# Exploring a minibinder interface with a DUF393 protein

The target is a DUF393 domain-containing protein from Rothia terrae, and the sequence used here may represent just one domain of it.

Target sequence: MKPAFTGALLYDPDCGFCQKCASFAQRHFDLIAEIAPAYPDDLVAYRIDRGRFARAIPYVTEERQLAYGALAIGLALKTSHRRLIRGLGAVLISTPVRPIAERVYDWVSRNRYRMPGASDSCAL

The binder is a helical miniprotein of 92 residues.

Starting design: PHLPADPSFEEIMKANRELLRRMVVIMFAVDEGEVKREDAAELLRFARELIAHMEAFAKRTKDEFYRRRVRKSIARARRFEEYFEELDALLA

Folding the sequences together gives this model.
Amino acid sequence: MKPAFTGALLYDPDCGFCQKCASFAQRHFDLIAEIAPAYPDDLVAYRIDRGRFARAIPYVTEERQLAYGALAIGLALKTSHRRLIRGLGAVLISTPVRPIAERVYDWVSRNRYRMPGASDSCAL
Amino acid sequence: PHLPADPSFEEIMKANRELLRRMVVIMFAVDEGEVKREDAAELLRFARELIAHMEAFAKRTKDEFYRRRVRKSIARARRFEEYFEELDALLA
């Protein structure tokens, strides 16, 4: 069977910050890859580590391999119709930049529930 | 999908996000060999009903931005429909 999409960046719909980031990406990055909601509990039976998903956004490749965090974001950006966004993705996952990008990502991820929009999720 | 007769743009987009969520789950289930035929048939029905609602919305809306967004969603939903048809046939 042919895969239904080139790749998918998965976000937790119960995370308000994650939803805002997903909406921003959908409006501005013009990605071929899908930005899809995924509840960690729905996928834990299928090889997705719930703990890893909670700490870092996953990207599912066309070959159904998993990437996380800054790597996941860079791979998704490389599917953009826009050359600038593709270039940004390539730089993000490059060998000299990636360790720095992973650290920045980790900081954002640890603080995502304190970002604008997160209070809607916490209030629920 | 649980949609009223004339769903709003937001209701349509919410249903599209649900279709995407189900697509991701089913693709992983296929990799593990855990897909049942009734699941494929249900997804196919869901996609077809959503496409019908989206096509009707695209005809009635006055907002060109909404129409463009919905047409992109229709194209995606038709690709998912094709996938579900193949899956249903394989599980027959």
């Amino acid at each position: 069977m042919k895969p239904a999409f080139t790749g998918a960046l998965l976000y937790d719909p119960d995370c308000g910050f994650c939803q805002k980031c997903a909406s921003f990406a959908q409006r501005h990055f013009d990605l071929i890859a899908e930005i899809a909601p995924a509840y960690p509990d729905d996928l834990v039976a299928y090889r997705i580590d719930r703990g890893r998903f909670a700490r870092a956004i996953p990207y599912v490749t066309e070959e159904r391999q998993l990437a996380y965090g800054a790597l996941a974001i860079g791979l998704a950006l490389k599917t953009s119709h826009r050359r600038l966004i593709r270039g940004l993705g390539a730089v993000l996952i490059s060998t000299p930049v990636r360790p720095i990008a992973e650290r920045v990502y980790d900081w954002v991820s640890r603080n995502r529930y304190r970002m604008p929009g997160a209070s809607d999720s916490c209030a629920l | 999908p649980h949609l009223p007769a004339d769903p709003s743009f937001e209701e349509i987009m919410k249903a599209n996000r649900e279709l995407l969520r189900r697509m991701v789950v089913i693709m992983f289930a296929v990799d593990e060999g855990e897909v049942k035929r009734e699941d494929a048939a249900e997804l196919l029905r869901f996609a077809r009903e959503l496409i019908a609602h989206m096509e009707a919305f695209a005809k009635r809306t006055k907002d060109e931005f909404y129409r463009r967004r919905v047409r992109k969603s229709i194209a995606r939903a038709r690709r998912f429909e094709e996938y579900f048809e193949e899956l249903d046939a394989l599980l027959a």

At the start, the site includes the target's N-terminal loop (Met1, Ala4, Phe5), strand residues such as Glu34 and Arg64, and a stretch around Asp42, Tyr46 and Arg47. The binder meets this mix of nonpolar and charged groups with its first and third helices.

All structures and outcomes here are computed predictions, and none has been confirmed by experiment. Each trial makes replacements in the best design so far and is compared with it. Only improvements are carried forward.

## Trial 1: M23F

What happens when phenylalanine replaces Met23 in the binder's first helix?

Result: Predicted binding is reduced. Methionine lies against target Ala4 and Phe5, whereas the ring reaches only Phe5. Binder Val24 and Phe80 also lose contacts with that loop, suggesting that a rigid ring crowds a space suited to a flexible chain.

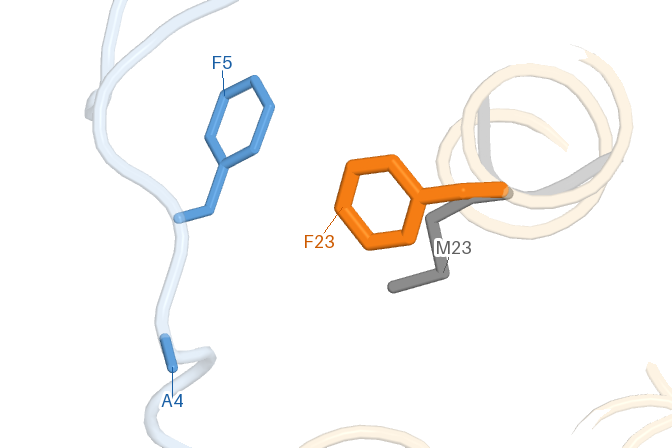
M23F beside target Ala4 and Phe5, with the old side chain gray, the new one orange and target residues blue. Here and below, any dashes link polar atoms that lie close in one sampled model; the text counts only contacts that most of the models share.

## Trial 2: M27E/V35P

How does the binder fare with glutamate in its first helix and proline in the following loop?

Result: There is a large predicted gain, and both replacements are carried forward. Met27 offered nonpolar contact with target Phe5 and Arg64. Glu27 forms a salt bridge with Arg64, touches target Pro3 and hydrogen-bonds to the backbone of Ala4 and Phe5. The binder also shifts, bringing its Arg21 and Val25 against target Ala45.

A carboxylate suits exposed backbone amides beside a positive charge, so Glu27 plausibly contributes. Position 35 has no steady target contact before or after, but this trial cannot separate the two effects.

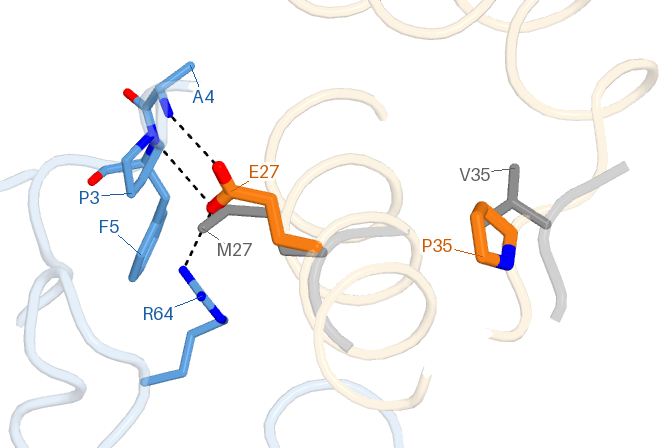
M27E/V35P near target Pro3, Ala4, Phe5 and Arg64, with the old binder laid onto the new pose.

## Trial 3: E86Y

Does tyrosine suit position 86 in the binder's third helix?

Result: The replacement is predicted to be deleterious. Both side chains touch target Met1, but binder Glu27 loses its contact with target Pro3 and its hydrogen bond to Ala4. The bulky ring may disturb how the target's N-terminal loop sits.

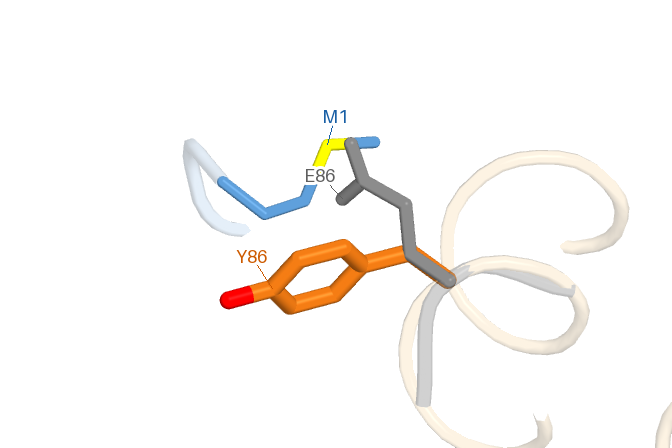
E86Y next to target Met1.

## Trial 4: M23F/R79K

What if phenylalanine at binder position 23 is paired with lysine at 79?

Result: The modelled interface deteriorates sharply. Beforehand, Met23 touches target Ala4, and Arg79 grazes Ala4 and Thr6. The variant cannot be placed reliably on the target, so its contacts offer no explanation. M23F was unfavorable in the starting design too, but the share due to R79K is unknown.

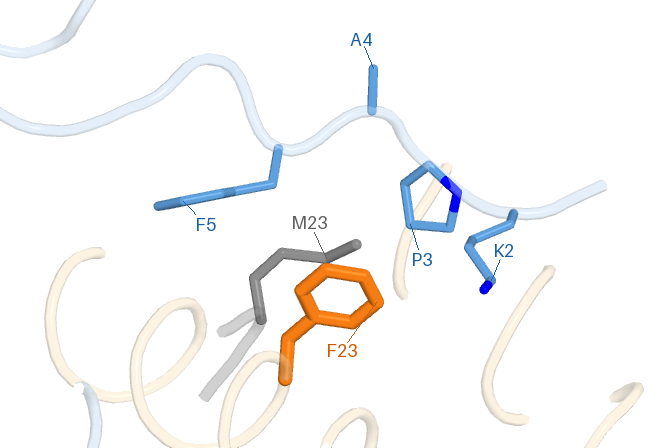
M23F, from the M23F/R79K pair, near target Lys2, Pro3, Ala4 and Phe5.

## Trial 5: L90K

What does lysine do in place of Leu90, near the binder's C-terminus?

Result: Predicted binding is improved, and L90K joins the best design so far. Both residues touch target Met1, so the contacts do not explain the gain. Lysine may suit an exposed edge by offering a hydrocarbon stem while its charged tip stays in water.

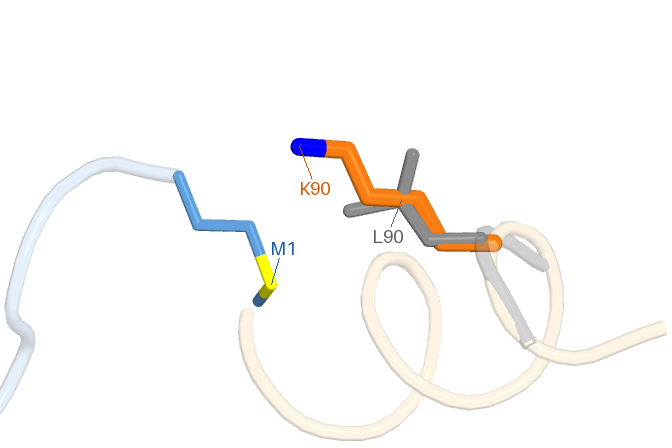
L90K beside target Met1.

## Trial 6: E27D

Can the shorter aspartate stand in for binder Glu27?

Result: The modelled interaction gets weaker. Aspartate keeps the salt bridge with target Arg64 but loses the Pro3 contact and the hydrogen bonds to the Ala4 and Phe5 backbone. Charge alone seems insufficient: glutamate's extra methylene probably lets it reach both the arginine and the loop.

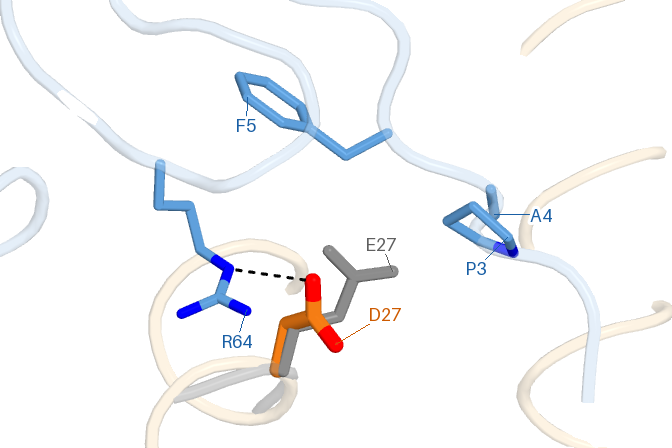
E27D among target Pro3, Ala4, Phe5 and Arg64.

## Trial 7: A52P

What follows from putting proline in the binder's second helix?

Result: A52P is predicted to be beneficial and is retained. Neither residue contacts the target steadily. Elsewhere, binder Met23 and Glu27 gain contact with target Phe5, and binder Phe28 with target Tyr46, while binder Tyr83 leaves target Lys2. Proline often bends helices and may adjust the fold here, though any such effect is indirect.

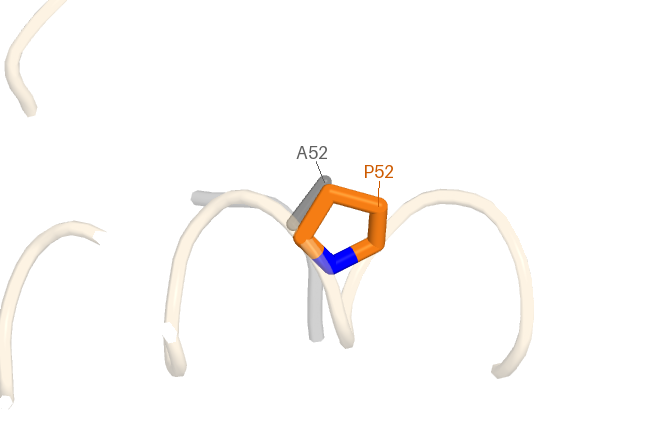
A52P, with no target residue close enough to be drawn.

## Trial 8: F28M/F65D

How does the binder respond when these two phenylalanines become methionine and aspartate?

Result: Predicted binding is essentially unchanged, so neither is kept. Met28 preserves contact with target Arg47 and Arg64 but loses Tyr46. Asp65 gives up target Gln26 and forms a salt bridge with target Arg27. The changes may offset each other, or both may matter little.

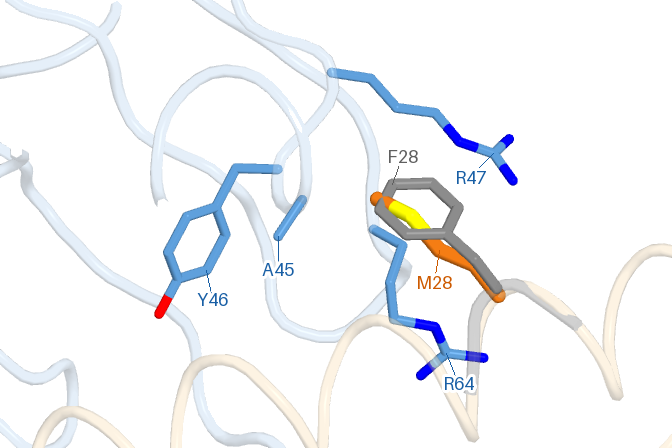
F28M, from the F28M/F65D pair, near target Ala45, Tyr46, Arg47 and Arg64.

## Trial 9: E27K/D31E

What comes of lysine at binder position 27 and glutamate at 31?

Result: A large loss is predicted. Glu27 and Asp31 both formed salt bridges with target Arg64, and the variant has no dependable binding arrangement. Lysine could repel that arginine and cannot accept hydrogen bonds from backbone amides, although the longer acid at 31 may also contribute.

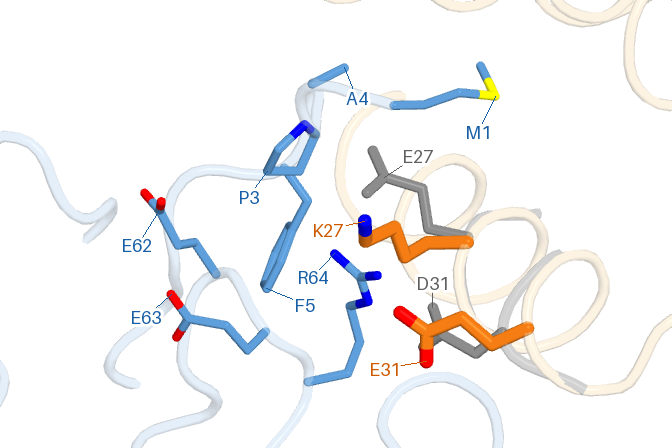
E27K/D31E laid onto the earlier design's pose, near target Met1, Pro3, Ala4, Phe5, Glu62, Glu63 and Arg64.

## Trial 10: E86M

How does methionine compare with binder Glu86?

Result: The replacement is predicted to be neutral, and glutamate stays. Methionine keeps the contact with target Met1 and adds Lys2. Taken with E86Y, this suggests that the position accepts a flexible chain, charged or not, more readily than a bulky ring.

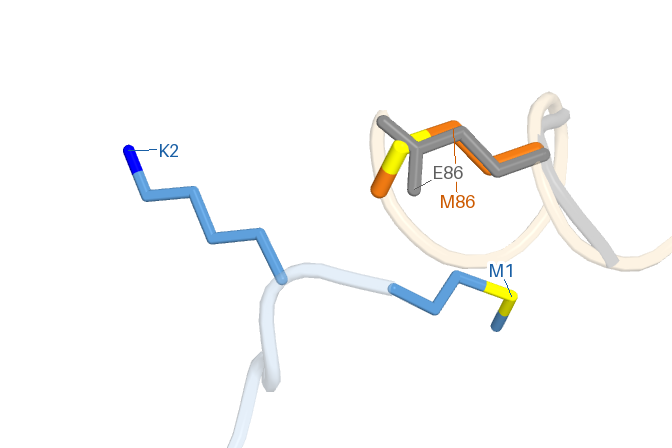
E86M alongside target Met1 and Lys2.

## Trial 11: E32S

What is the effect of serine at position 32 in the binder's first helix?

Result: Predicted binding is reduced. Glu32 forms a salt bridge with target Arg47, while the short, uncharged serine makes no lasting target contact. Losing that charge pair is the likely cause.

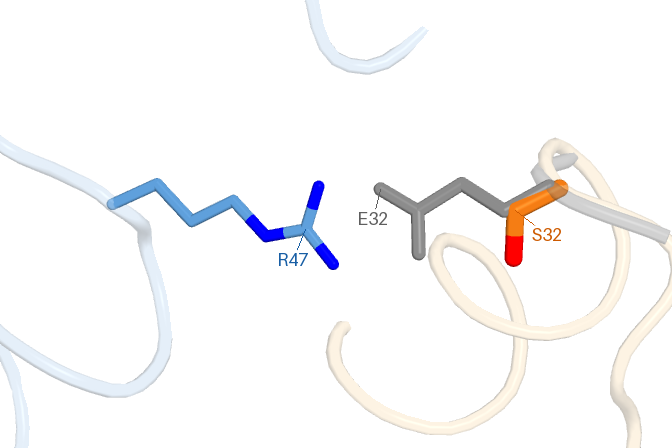
E32S near target Arg47.

## Trial 12: L20E

Does glutamate fit in place of Leu20 in the binder's first helix?

Result: The modelled interaction gets much weaker. Leucine rests against target Phe5 and Glu34. Glutamate gives up that packing and puts its negative charge near Glu34, which probably causes repulsion. New salt bridges, from binder Arg17 to target Asp42 and binder Lys72 to target Asp30, do not compensate.

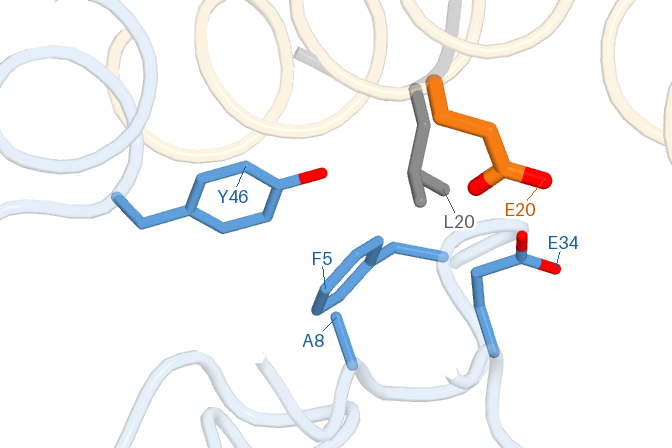
L20E among target Phe5, Ala8, Glu34 and Tyr46.

## Trial 13: F65Q

What changes when glutamine replaces Phe65 in the binder's third helix?

Result: The modelled interface is about as good as before, and Phe65 stays. Glutamine still touches target Arg27 but leaves Gln26. Binder Arg69 loses its hydrogen bond to Gln26, while binder Arg68 gains one to that residue's backbone. As with F65D, this patch appears able to rearrange around a polar side chain.

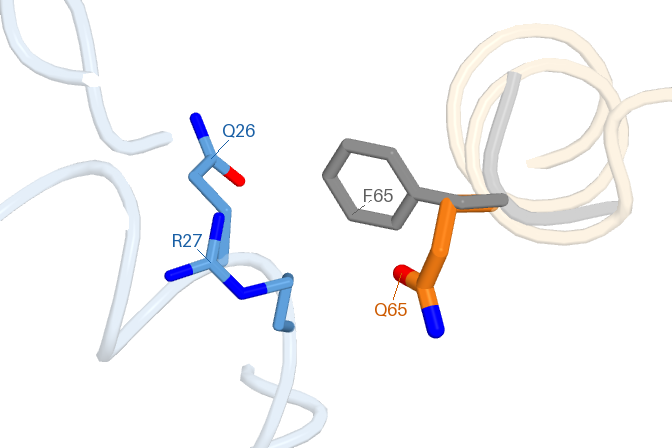
F65Q beside target Gln26 and Arg27.

## Trial 14: E27I/K72I

How does the binder fare with isoleucine at both 27 and 72?

Result: The pair is predicted to be strongly deleterious. Ile27 still touches target Arg64 but cannot form the salt bridge or the hydrogen bonds to Ala4 and Phe5. Ile72 loses lysine's hydrogen bonds to the backbone of target Leu31 and Ala33. Either loss of polar attachment could be responsible.

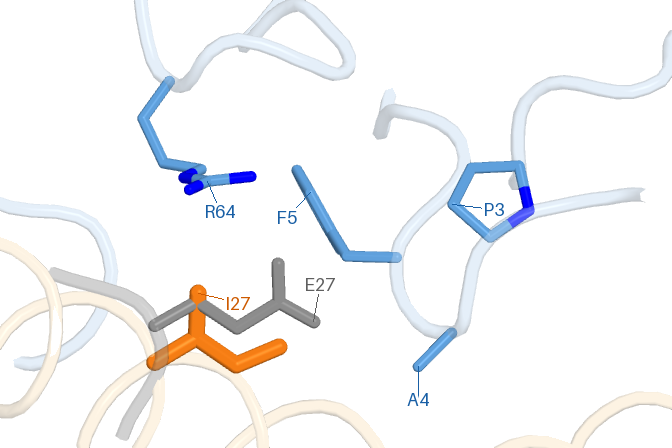
E27I, from the E27I/K72I pair, near target Pro3, Ala4, Phe5 and Arg64.

## Trial 15: V24M/E27K

What happens with methionine at 24 and lysine at 27 in the binder's first helix?

Result: Predicted binding is greatly reduced. Val24 touches target Phe5, Tyr46 and Arg64, whereas Met24 keeps only Tyr46. Lys27 finds a salt bridge with target Glu62, but loses the backbone hydrogen bonds and sits near the like-charged Arg64. Both replacements remove contacts, so neither can take the blame alone.

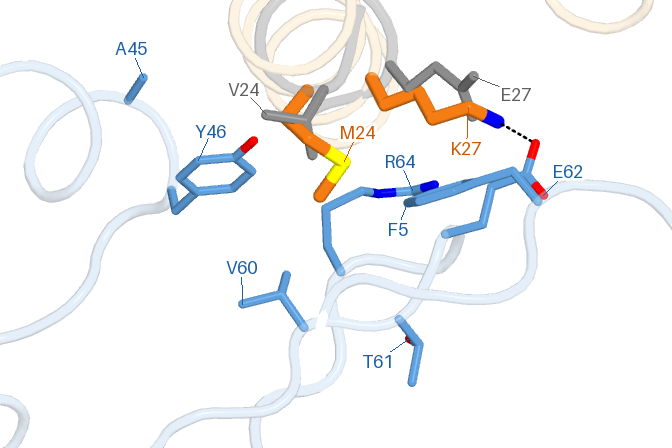
V24M/E27K near target Phe5, Ala45, Tyr46, Val60, Thr61, Glu62 and Arg64.

## Trial 16: D31L

How does leucine perform in place of binder Asp31?

Result: The predicted loss is large. Aspartate's salt bridge with target Arg64 gives way to a glancing contact. Binder Met23 and Glu27 also lose their hold on target Phe5, including Glu27's backbone hydrogen bond. Asp31 may therefore help position the neighboring interactions as well as supply charge.

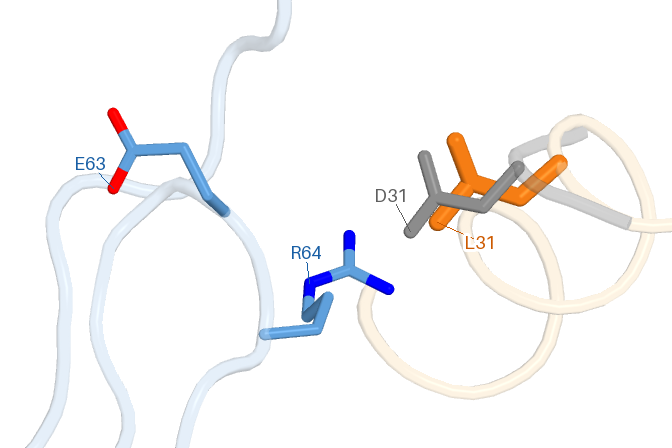
D31L near target Glu63 and Arg64.

## Trial 17: R17V/Y83G

What follows from valine at 17 in the binder's first helix and glycine at 83 in its third?

Result: The modelled interface deteriorates markedly. Val17 keeps target Pro37 but loses Ala36. Tyr83 covered target Met1, Pro3 and Ala4, while glycine only brushes Met1. Binder Glu27 also loses its backbone hydrogen bonds. The ring may support the target's loop, though R17V could contribute to the outcome.

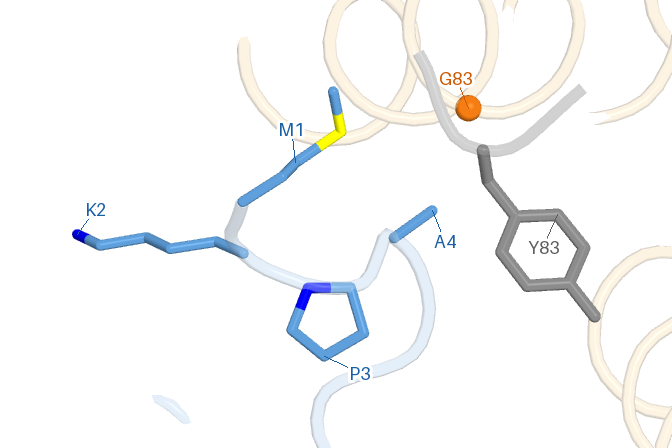
Y83G, from the R17V/Y83G pair, near target Met1, Lys2, Pro3 and Ala4.

## Trial 18: R17L/Y83V

What if the same binder positions take leucine and valine?

Result: Predicted binding is again much reduced. Leu17 preserves arginine's contacts with target Ala36 and Pro37, but Val83 reaches only Met1. Binder Glu27 loses target Pro3 and its hydrogen bond to Ala4. This pattern points toward position 83, without isolating it.

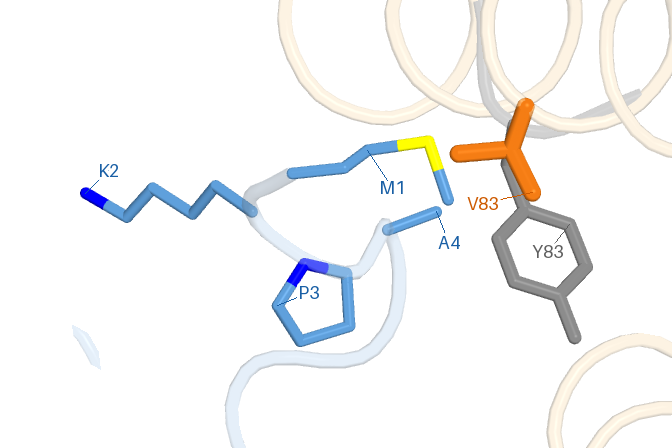
Y83V, from the R17L/Y83V pair, near target Met1, Lys2, Pro3 and Ala4.

## Trial 19: R69Q/Y83H

How do glutamine at 69 and histidine at 83 affect the binder's third helix?

Result: The modelled interaction gets far weaker. Gln69 loses arginine's hydrogen bond to target Gln26 and hardly reaches it. His83 keeps target Met1 and Ala4 but misses Pro3, and binder Glu27 again loses Pro3 and its bond to Ala4. This recurring pattern suggests that tyrosine's size matters, although Tyr83 was never replaced alone.

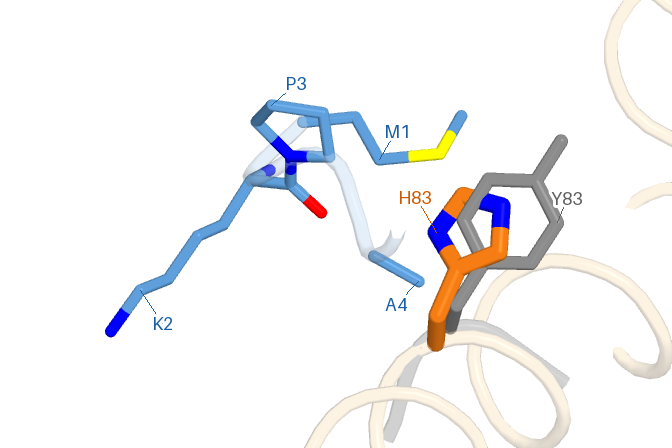
Y83H, from the R69Q/Y83H pair, near target Met1, Lys2, Pro3 and Ala4.

## The final design

The best design overall comes from trial 7 and carries M27E/V35P/A52P/L90K. Its predicted binding is greatly improved over the start, and its interface is modelled with confidence.

Final sequence: PHLPADPSFEEIMKANRELLRRMVVIEFAVDEGEPKREDAAELLRFARELIPHMEAFAKRTKDEFYRRRVRKSIARARRFEEYFEELDAKLA

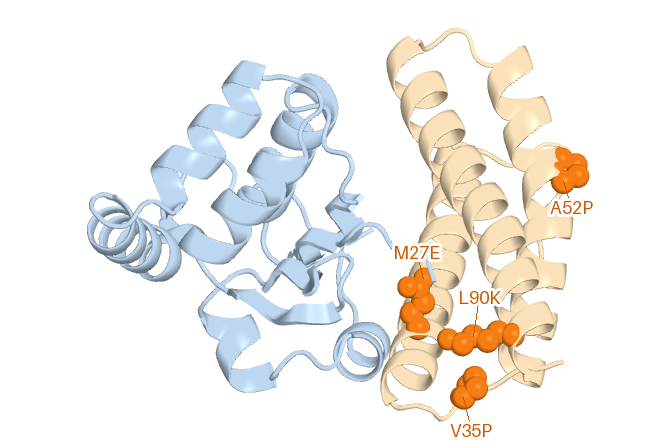
The final complex, with the target pale blue, the binder pale orange and side chains that differ from the start as orange spheres.

## What this target wants from a binder

The predictions favor acidic side chains facing the target's arginines. Binder Glu27 and Asp31 pair with target Arg64, and binder Glu32 with target Arg47. Position 27 appears to need both charge and length, so that it also reaches the backbone of target Ala4 and Phe5.

Around the target's N-terminal loop, the models favor nonpolar leucine at binder position 20 and flexible methionine at 23. Val24, Tyr83 and the backbone-binding Lys72 also look worth keeping, though the evidence comes from paired replacements. Lysine is preferred to leucine at 90, proline at 52 seems to help indirectly, and position 65 tolerates polar residues.

The predictions argue against an acid at binder position 20 beside target Glu34, a positive charge at 27 beside target Arg64, rings at 23 or 86, and shrinking the side chain at 83. Above all, they favor preserving the acids at 27, 31 and 32.